# Side-chain replacements in a nanobody directed at a DUF4878 domain protein

The target was a DUF4878 domain-containing protein from a Thermoleophilaceae bacterium.

Target sequence: MEGAREAAEGYVQALKDGDGETACELLTRGAVDELEDRTRTDCADSLGALFGAVEGASEDLERLEVTDVNVAGRVATATISGGPGGRVTKELAKEGEEWRLTSPIGG

Starting nanobody (the binder), numbered sequentially along the chain: EVQLVESGGGLVQAGESLRLSCAASGSTLENAQLGWYRQPPGKQREGVAAIDFSDFAIYAESVKGRFAISKANAKNTVYLQMNSLRPEDTAVYYCKVYLRSREYWGQGTQVTVSS

Here is the predicted structure of the unmutated complex.
């Protein structure tokens, strides 16, 4: 119910904090594996490096917010808005009892 | 060994535009995080814009709406379009590539904006 929203909001907050480790914990295993395969870089380092790259990026990132979450069984979508590209819809899936994003923002 | 060469800097009047280029050799940029940094006179180097392999871009608040980062994978090049330039944008601009857990930096290109 609110688990999917909490996961999406947690991911966005981890990005705002430059916390690559927490961000990666909120991705599905498949999402982590794909990110690491493409970048040849550890997931936490990849996500942490991007959001630490720009001084003042936290101001741009502070505008990011989860605005809409729809849950259907073991899958969900979350709309994230306020960023440079406008609204982005991200899919979440339940892995065991935890909701996780199936693809990152950033990386 | 990734090598980066910036170009496109110069002296311009306030309100004008410049486009910086950073051409990479030694590796493809397709899966890299790419960024532009600048060092104003007498100040620390600061991040200006970054873009990842998925085209998610972030900007410093001071340049948002005026600058745009982009890349052309076919040319192995990252760009910074700088519009509505102000004297405060005067700095040496550097590109950075983050790939395979390593940072690679260009030599820098001077941008000077006169009022």
């Amino acid at each position: 119910m609110e688990g999917a929203r909490e996961a999406a909001e947690g991911y966005v907050q981890a990005l705002k904090d430059g916390d690559g480790e927490t961000a990666c914990e909120l991705l599905t295993r498949g999402a982590v594996d794909e990110l690491e395969d493409r970048t040849r870089t550890d997931c936490a380092d990849s996500l942490g490096a991007l959001f630490g790259a720009v001084e003042g990026a936290s101001e741009d990132l502070e505008r990011l917010e989860v605005t809409d979450v729809n849950v259907a069984g073991r899958v969900a979508t979350a709309t994230i808005s306020g960023g440079p590209g406008g609204r982005v819809t991200k899919e979440l899936a339940k892995e065991g009892e935890e909701w996780r994003l199936t693809s990152p923002i950033g990386g | 060994e990734v090598q980066l060469v910036e170009s496109g800097g110069g002296l311009v009047q306030a309100g004008e535009s410049l486009r910086l280029s950073c051409a990479a050799s030694g590796s493809t940029l397709e899966n890299a995080q790419l960024g532009w940094y600048r060092q104003p006179p007498g100040k620390q180097r600061e991040g200006v814009a970054a873009i990842d392999f998925s085209d998610f871009a972030i900007y410093a608040e001071s340049v948002k709406g005026r600058f745009a980062i982009s890349k052309a994978n076919a040319k192995n090049t990252v760009y910074l379009q700088m519009n509505s330039l102000r004297p405060e944008d005067t700095a040496v601009y550097y590109c950075k590539v983050y790939l395979r857990s390593r940072e690679y930096w260009g030599q820098g290109t001077q941008v000077t904006v006169s009022s």

All structures, and the effect of every sequence change, were predicted by computation rather than measured.

## 1. N31Y + S54R

The predicted effect of N31Y + S54R on binding, judged against the starting parent, was a reduction. In the binder's CDR1, Asn31 had hydrogen-bonded to target Arg38, including its backbone, whereas Tyr31 only lay against that residue. In CDR2, Arg54 reached target Pro104 from a position with no stable contact before, and binder Phe53 lost its packing with Arg38. Neither replacement could be singled out as the cause, and the parent was retained.

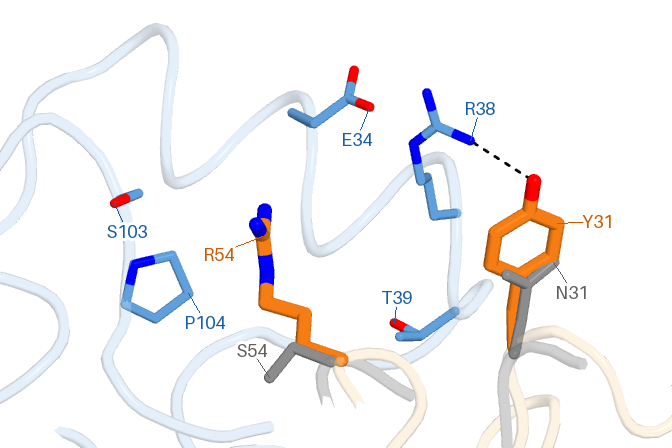
N31Y + S54R near target Glu34, Arg38, Thr39 and Pro104, with old side chains in gray, new ones in orange and target residues in blue. These views use one predicted model apiece and draw its polar contacts as dashes; the text counts only contacts that most of the models share.

## 2. D52S + I58L + R100L

Within the binder, D52S + I58L + R100L left the predicted affinity essentially unaltered. In CDR2, Ser52 stayed against target Leu50 but hydrogen-bonded to the backbone of Gly106 instead of Gly107, while Leu58 kept target Val54 and exchanged Leu50 for Phe51 and Pro84. In CDR3, Leu100 preserved the packing with target Arg40 and added a backbone hydrogen bond to Thr41. Gains and losses may have balanced, and the parent stood.

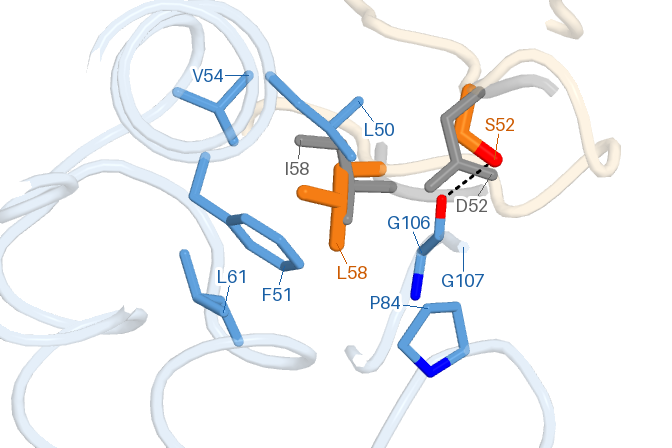
I58L and D52S with target Leu50, Phe51, Val54, Pro84, Gly106 and Gly107.

## 3. S54R + F56Y + Y98L

For S54R + F56Y + Y98L, binding was expected to rise. In CDR2, Tyr56 kept the contacts of phenylalanine with target Phe51 and Ile105 and extended to Pro84 and Gly106, while Arg54 only grazed the target. In CDR3, Leu98 lay against target Thr41 and Asp45, where tyrosine had met Thr41 and Ala49. Binder Ile58 also gained target Pro84, so fuller coverage of this nonpolar patch may have contributed. All three replacements were carried forward.

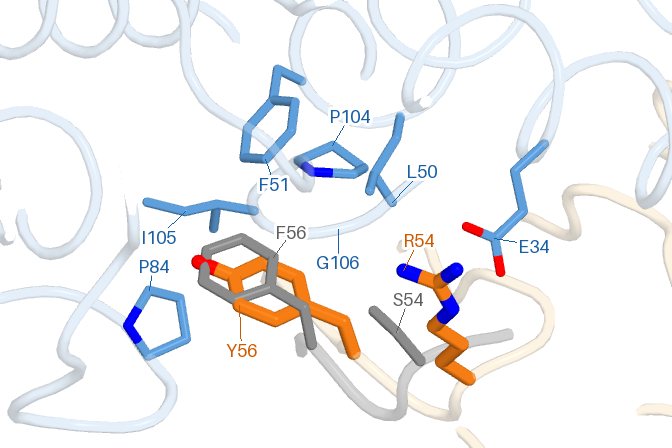
F56Y and S54R with target Glu34, Phe51, Pro84, Pro104, Ile105 and Gly106.

## 4. D52Y + R100L

The computed effect of D52Y + R100L on binding was a large reduction from the parent. No reliable pose was obtained, so new contacts could not be assigned. Binder Asp52 had fitted against target Leu50, Gly106 and Gly107, a space that an aromatic ring may overfill. Because R100L had been tolerated in candidate 2, Tyr52 was the likelier cause. The parent was kept.

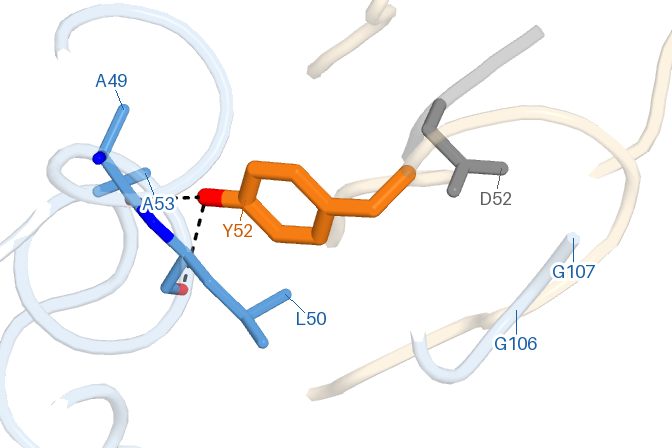
D52Y with target Ala49, Leu50, Ala53, Gly106 and Gly107.

## 5. Y59L + L98N

The Y59L + L98N change sharply decreased the binder's modelled affinity. In CDR2, the backbone hydrogen bond from Tyr59 to target Ser58 disappeared, and Leu59 merely brushed Val54 and Asp60. Binder Asn98 touched target Ala49 but gave up leucine's contacts with Thr41 and Asp45. A polar amide may cover this surface less well than leucine, although either replacement could have been responsible. Both were discarded.

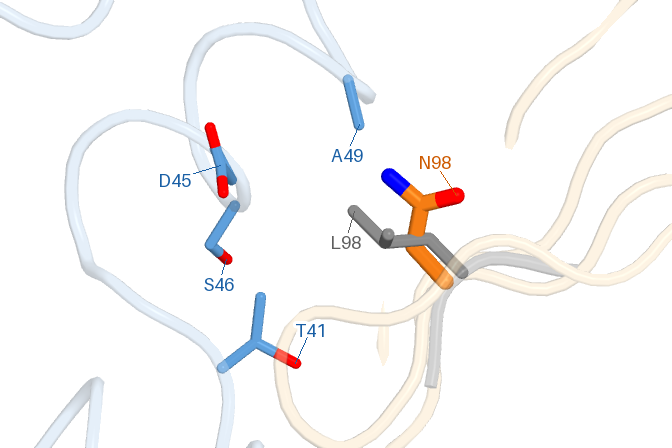
L98N with target Thr41, Asp45, Ser46 and Ala49.

## 6. Q33V + S101G

With Q33V + S101G, binding was predicted to rise. In CDR1, Gln33 had touched target Ser46 and hydrogen-bonded to the backbone of Gly107. Val33 instead rested on Ala49 and Leu50, a nonpolar stretch of target helix that plausibly suits a compact hydrocarbon side chain. In CDR3, Gly101 kept the backbone hydrogen bond to target Thr41 but lacked serine's bond to the Asp42 backbone. Binder Tyr56 also gained target Leu50. This candidate became the parent.

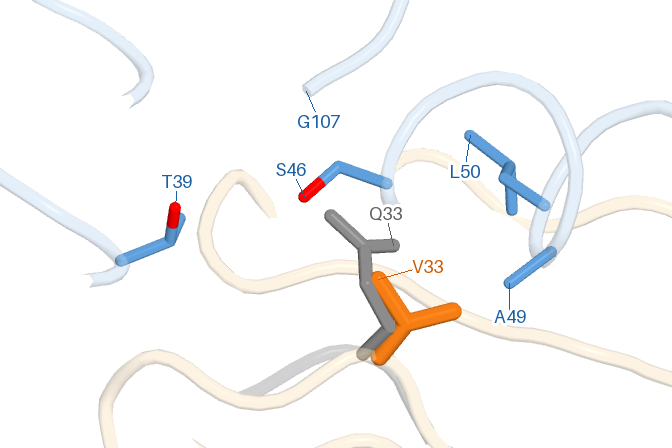
Q33V with target Thr39, Ser46, Ala49, Leu50 and Gly107.

## 7. V33W + L98K

Judged against the parent, the predicted effect of V33W + L98K was a large reduction in binding. The complex could not be placed with confidence. Binder Val33 and Leu98 had both met target Ala49, and together they had also covered Leu50, Thr41 and Asp45. Tryptophan may have been too bulky there, or lysine too polar despite the nearby aspartate. The parent was retained.

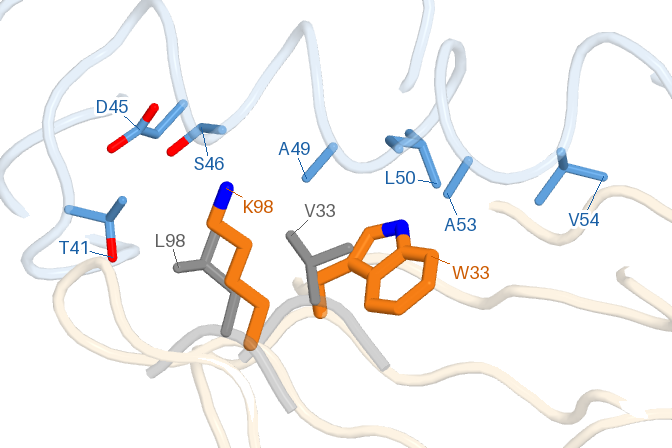
L98K and V33W with target Thr41, Asp45, Ala49, Leu50 and Ala53.

## 8. N31L + Y59R

Within the binder, N31L + Y59R did not appreciably alter the computed affinity. Leu31 remained against target Arg38 without asparagine's hydrogen bond to its backbone, suggesting that this bond was dispensable. Binder Arg59 formed a hydrogen bond to target Ser58 through its own backbone, where tyrosine had made only marginal contact in this parent. Neither replacement was adopted.

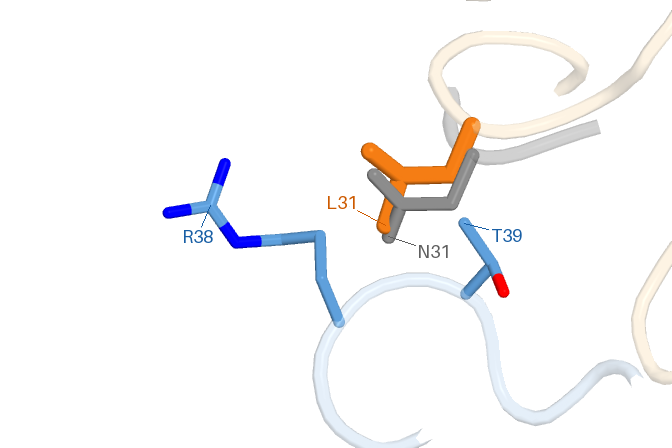
N31L with target Arg38 and Thr39.

## 9. A50P + R54F

For A50P + R54F, binding was expected to fall steeply. No dependable pose emerged. Both CDR2 residues had been at the limit of contact, Ala50 near target Leu50 and Ala53, and Arg54 near Pro104, Gly106 and Gly107, so lost contacts offered little explanation. Proline restricts the backbone and removes an amide hydrogen, which might have disturbed CDR2, but the phenylalanine could not be excluded. The parent stood.

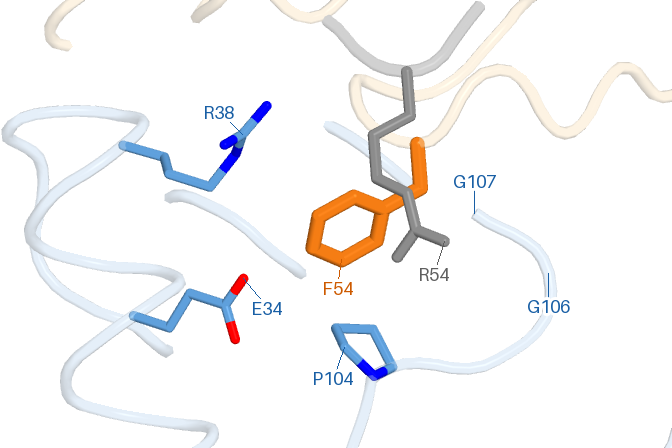
R54F with target Glu34, Arg38, Pro104, Gly106 and Gly107.

## 10. N31G + Y56L

The modelled effect of N31G + Y56L on binding, relative to the parent, was neutral. Binder Gly31 all but lost touch with target Arg38. Binder Leu56 held target Leu50, Phe51 and Pro84 but no longer reached Ile105 or Gly106. Elsewhere, binder Val33 gained target Ser46 and binder Arg54 bonded to the Ile105 backbone, possibly in compensation. Position 56 thus appeared to accept an aliphatic side chain, although the parent was kept.

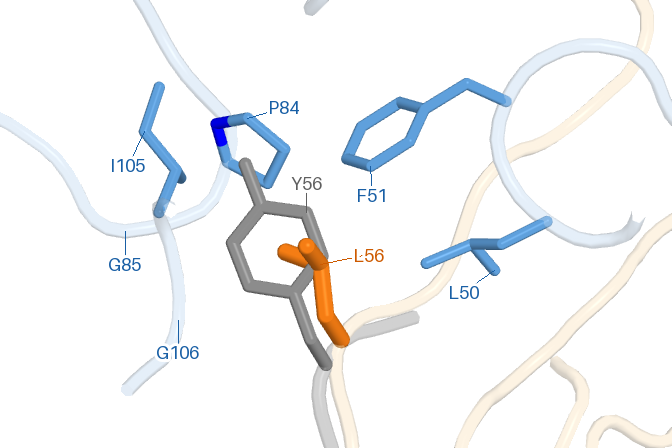
Y56L with target Leu50, Phe51, Pro84, Ile105 and Gly106.

## 11. I58E + Y59S

The I58E + Y59S change greatly decreased the binder's predicted affinity. Ile58 had packed against target Phe51, Val54 and Leu61, of which Glu58 kept only Val54, and binder Ser59 scarcely reached the target. The pose shifted, with binder Val33 leaving target Ala49 and binder Asp52 leaving Leu50, while framework residues made new contacts. Placing a carboxylate against a hydrophobic patch was a plausible cause, though it was not tested alone. The pair was dropped.

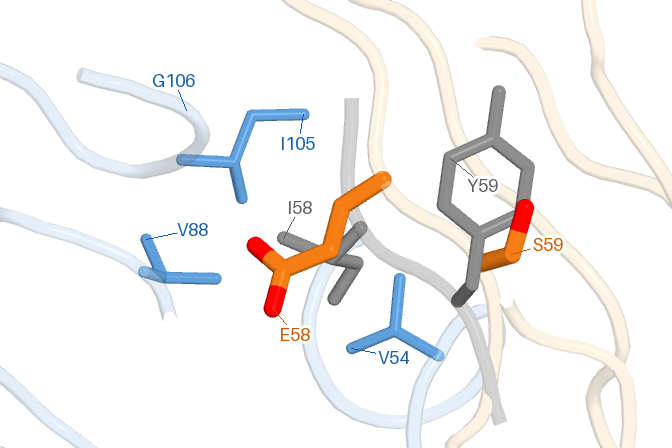
I58E + Y59S with target Val54, Val88, Ile105 and Gly106, the old binder superimposed on the new pose.

## 12. N31Y + F53Y

With N31Y + F53Y, binding was expected to rise. Binder Tyr31 lay against target Arg38 without asparagine's hydrogen bond. In CDR2, Tyr53 kept target Arg38 and Thr39 but lost Leu35 and Gly107. Binder Val33 gained target Ser46, and binder Arg54 bonded to the Ile105 backbone. Aromatic rings pair well with arginine, but the contacts did not clearly explain the gain, and N31Y had accompanied a decline in candidate 1. Both tyrosines were carried forward.

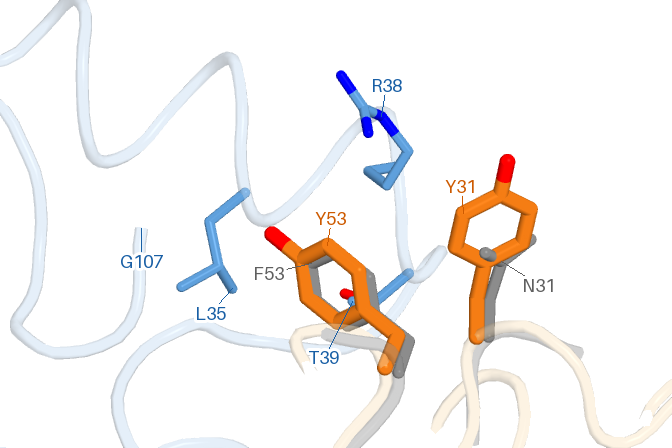
F53Y and N31Y with target Leu35, Arg38, Thr39 and Gly107.

## 13. R54Q + L98F

The computed effect of R54Q + L98F on binding was a large reduction from the parent. Binder Arg54 had lain along target Pro104, Gly106 and Gly107 and bonded to the Ile105 backbone, whereas the shorter Gln54 only skimmed Gly106. Binder Phe98 added target Ala49 to leucine's contacts, but binder Val33 lost Ser46. Lost reach at position 54 or a poorer fit at 98 might have accounted for the decline. The parent was retained.

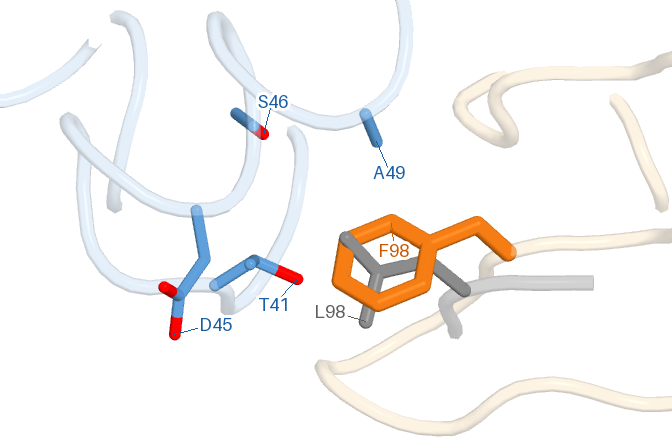
L98F with target Thr41, Asp45, Ser46 and Ala49.

## 14. D52N + I58L

Within the binder, D52N + I58L increased the predicted affinity. Asn52 stayed against target Leu50 and added a hydrogen bond to the Gly106 backbone; unlike aspartate, its side chain can donate such bonds and carries no charge. Binder Leu58 kept target Phe51, Val54 and Leu61 and added Leu50 and Pro84, apparently filling the hydrophobic patch more completely. Binder Arg54 lost target Pro104 and Ile105. Credit could not be divided, since I58L had also featured in the neutral candidate 2. This candidate became the parent.

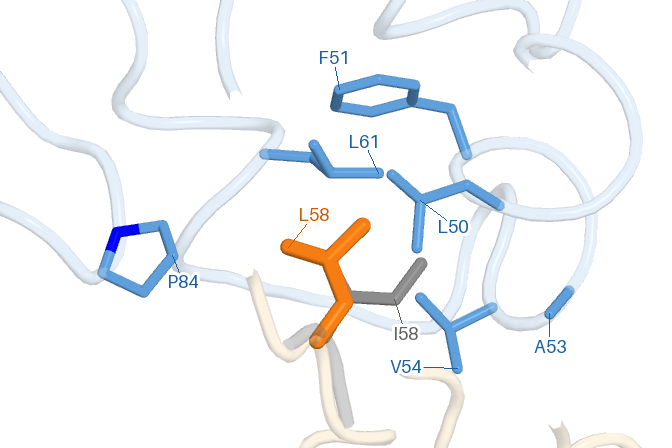
I58L with target Leu50, Phe51, Val54, Leu61 and Pro84.

## 15. I51V + G101S

For I51V + G101S, binding was expected to hold. Binder position 51 made only slight contact with target Leu50 as either residue. Binder Ser101 kept the backbone bond to target Thr41 and traded glycine's main-chain bond with Arg40 for a bond to the Asp42 backbone. This tolerance of serine hinted that Q33V had been the more useful replacement in candidate 6. The parent stood.

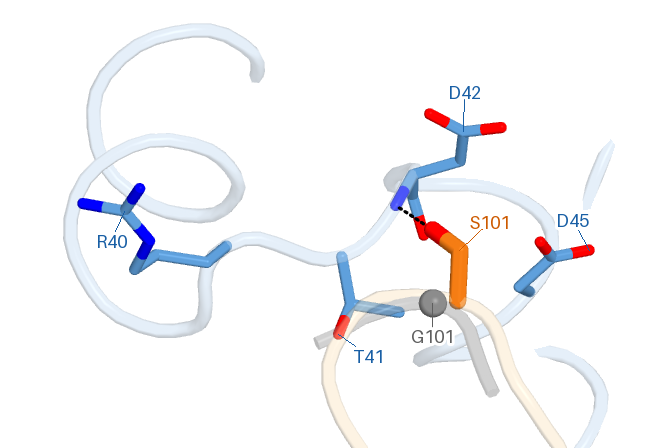
G101S with target Arg40, Thr41, Asp42 and Asp45.

## 16. Y31F + L98R

Judged against the parent, the predicted effect of Y31F + L98R was a large reduction in binding. Binder Phe31 met target Thr39 in place of Arg38. Binder Arg98 formed a salt bridge with target Asp45 but left Thr41, and binder Val33, Ala50 and Arg100 each lost a contact. As position 31 had tolerated leucine and glycine, Arg98 was the likelier cause, its ion pair apparently failing to repay the disturbed packing. Neither replacement was kept.

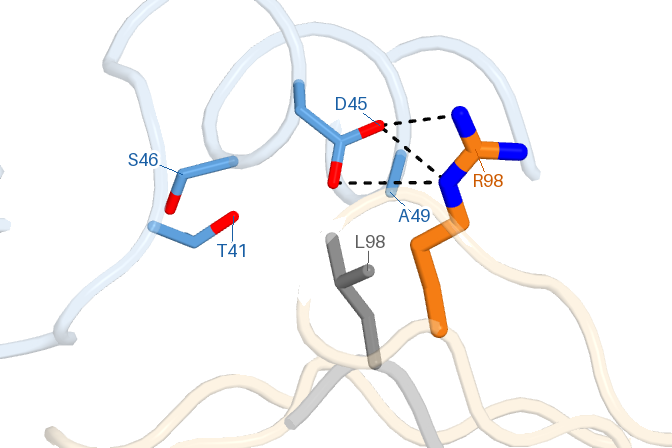
L98R with target Thr41, Asp45, Ser46 and Ala49.

## 17. Y31N + V33L + G101E

The Y31N + V33L + G101E change decreased the binder's modelled affinity. Asn31 hydrogen-bonded to target Arg38 instead of packing against it, and the larger Leu33 kept Ala49 and Leu50 but lost Ser46. Binder Glu101 gained a bond to the backbone of target Asp42, lost the one with Arg40 and brought a negative charge close to Asp45. Repulsion may have contributed, alongside a poorer fit at position 33. The parent was retained.

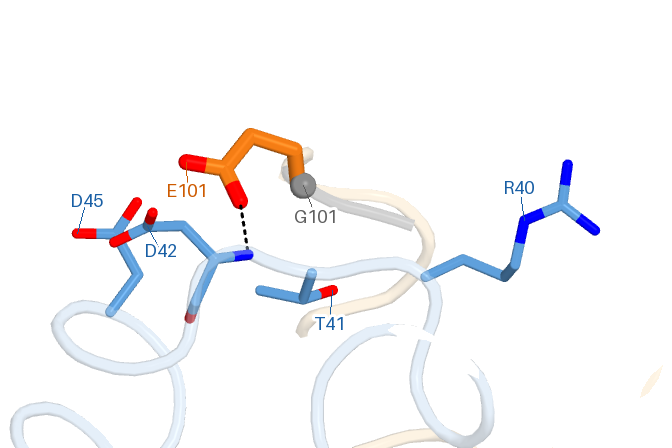
G101E with target Arg40, Thr41, Asp42 and Asp45.

## 18. Y53D + R54H + L98Y

With Y53D + R54H + L98Y, binding was predicted to fall. Binder Asp53 formed a salt bridge with target Arg38, His54 removed a like charge from beside that arginine, and Tyr98 added a hydrogen bond to target Asp45. However, the ring at position 53 no longer covered target Leu35, Arg38 and Thr39, and binder Val33, Ala50 and Gly101 each lost a contact. The polar gains seemed not to offset the lost packing, and all three were discarded.

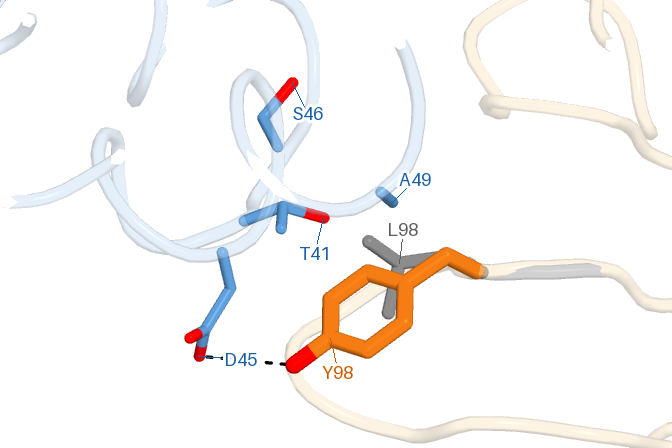
L98Y with target Thr41, Asp45, Ser46 and Ala49.

## 19. A50P + L98F + G101T

The computed effect of A50P + L98F + G101T on binding, relative to the parent, was a reduction. Binder Pro50 added target Ala53 to its contact with Leu50, and Phe98 met the same residues as leucine. Binder Thr101 lost both of glycine's backbone hydrogen bonds, to target Arg40 and Thr41, perhaps because a β-branched residue suited this turn poorly. Binder Val33 and Leu58 also lost target Ser46 and Leu50, respectively. The parent was kept.

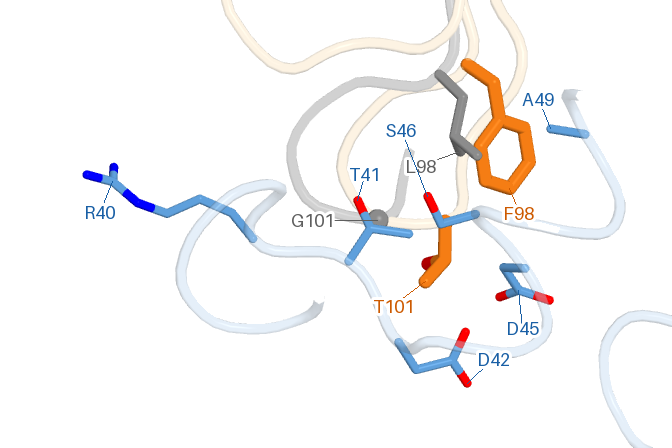
L98F and G101T with target Arg40, Thr41, Asp42, Asp45 and Ala49.

## Final design and preferences of the target

Candidate 14 was the best design overall, with a confidently modelled interface and predicted binding far better than that of the starting nanobody. It carried N31Y + Q33V + D52N + F53Y + S54R + F56Y + I58L + Y98L + S101G.

Final sequence: EVQLVESGGGLVQAGESLRLSCAASGSTLEYAVLGWYRQPPGKQREGVAAINYRDYALYAESVKGRFAISKANAKNTVYLQMNSLRPEDTAVYYCKVLLRGREYWGQGTQVTVSS

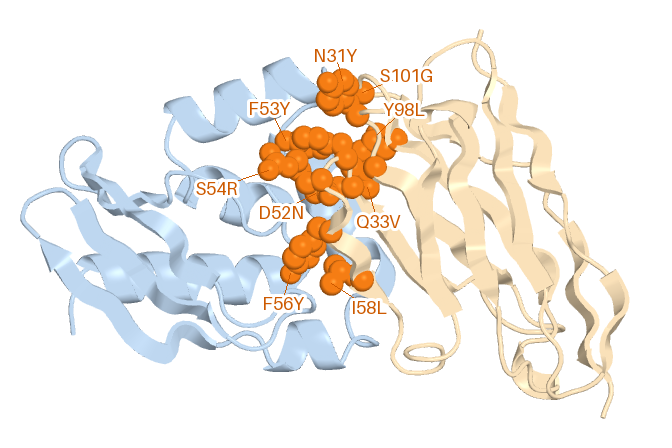
The final complex, with the target in pale blue, the binder in pale orange and side chains that differ from the start as orange spheres.

Because replacements were always made in groups, the preferences of single positions remained inferences. The predictions favored nonpolar coverage of the target surface around Leu50, Phe51, Val54, Leu61 and Pro84, supplied by leucine at binder position 58 and tyrosine, or possibly leucine, at 56. Along the same target helix, they favored a compact valine at binder position 33, against Ser46, Ala49 and Leu50, and leucine at 98, against Thr41, Asp45 and Ala49.

Around target Arg38 and Thr39, the predictions favored an aromatic ring at binder position 53, with tyrosine at the more permissive position 31. They also favored a small polar residue at 52, preferably asparagine, beside the backbone of target Gly106, and glycine or serine at 101, preserving the backbone bond to target Thr41. Binder Arg54 and Tyr59 were retained, although their side-chain roles were less clear.

Predicted binding fell in candidates with bulkier residues at binder positions 33 or 52, proline at 50, an acidic residue at 53, 58 or 101, or any substitute for Leu98. Salt bridges to target Arg38 or Asp45 did not rescue designs that lost packing, so the predictions favored close, largely uncharged contact supported by backbone hydrogen bonds.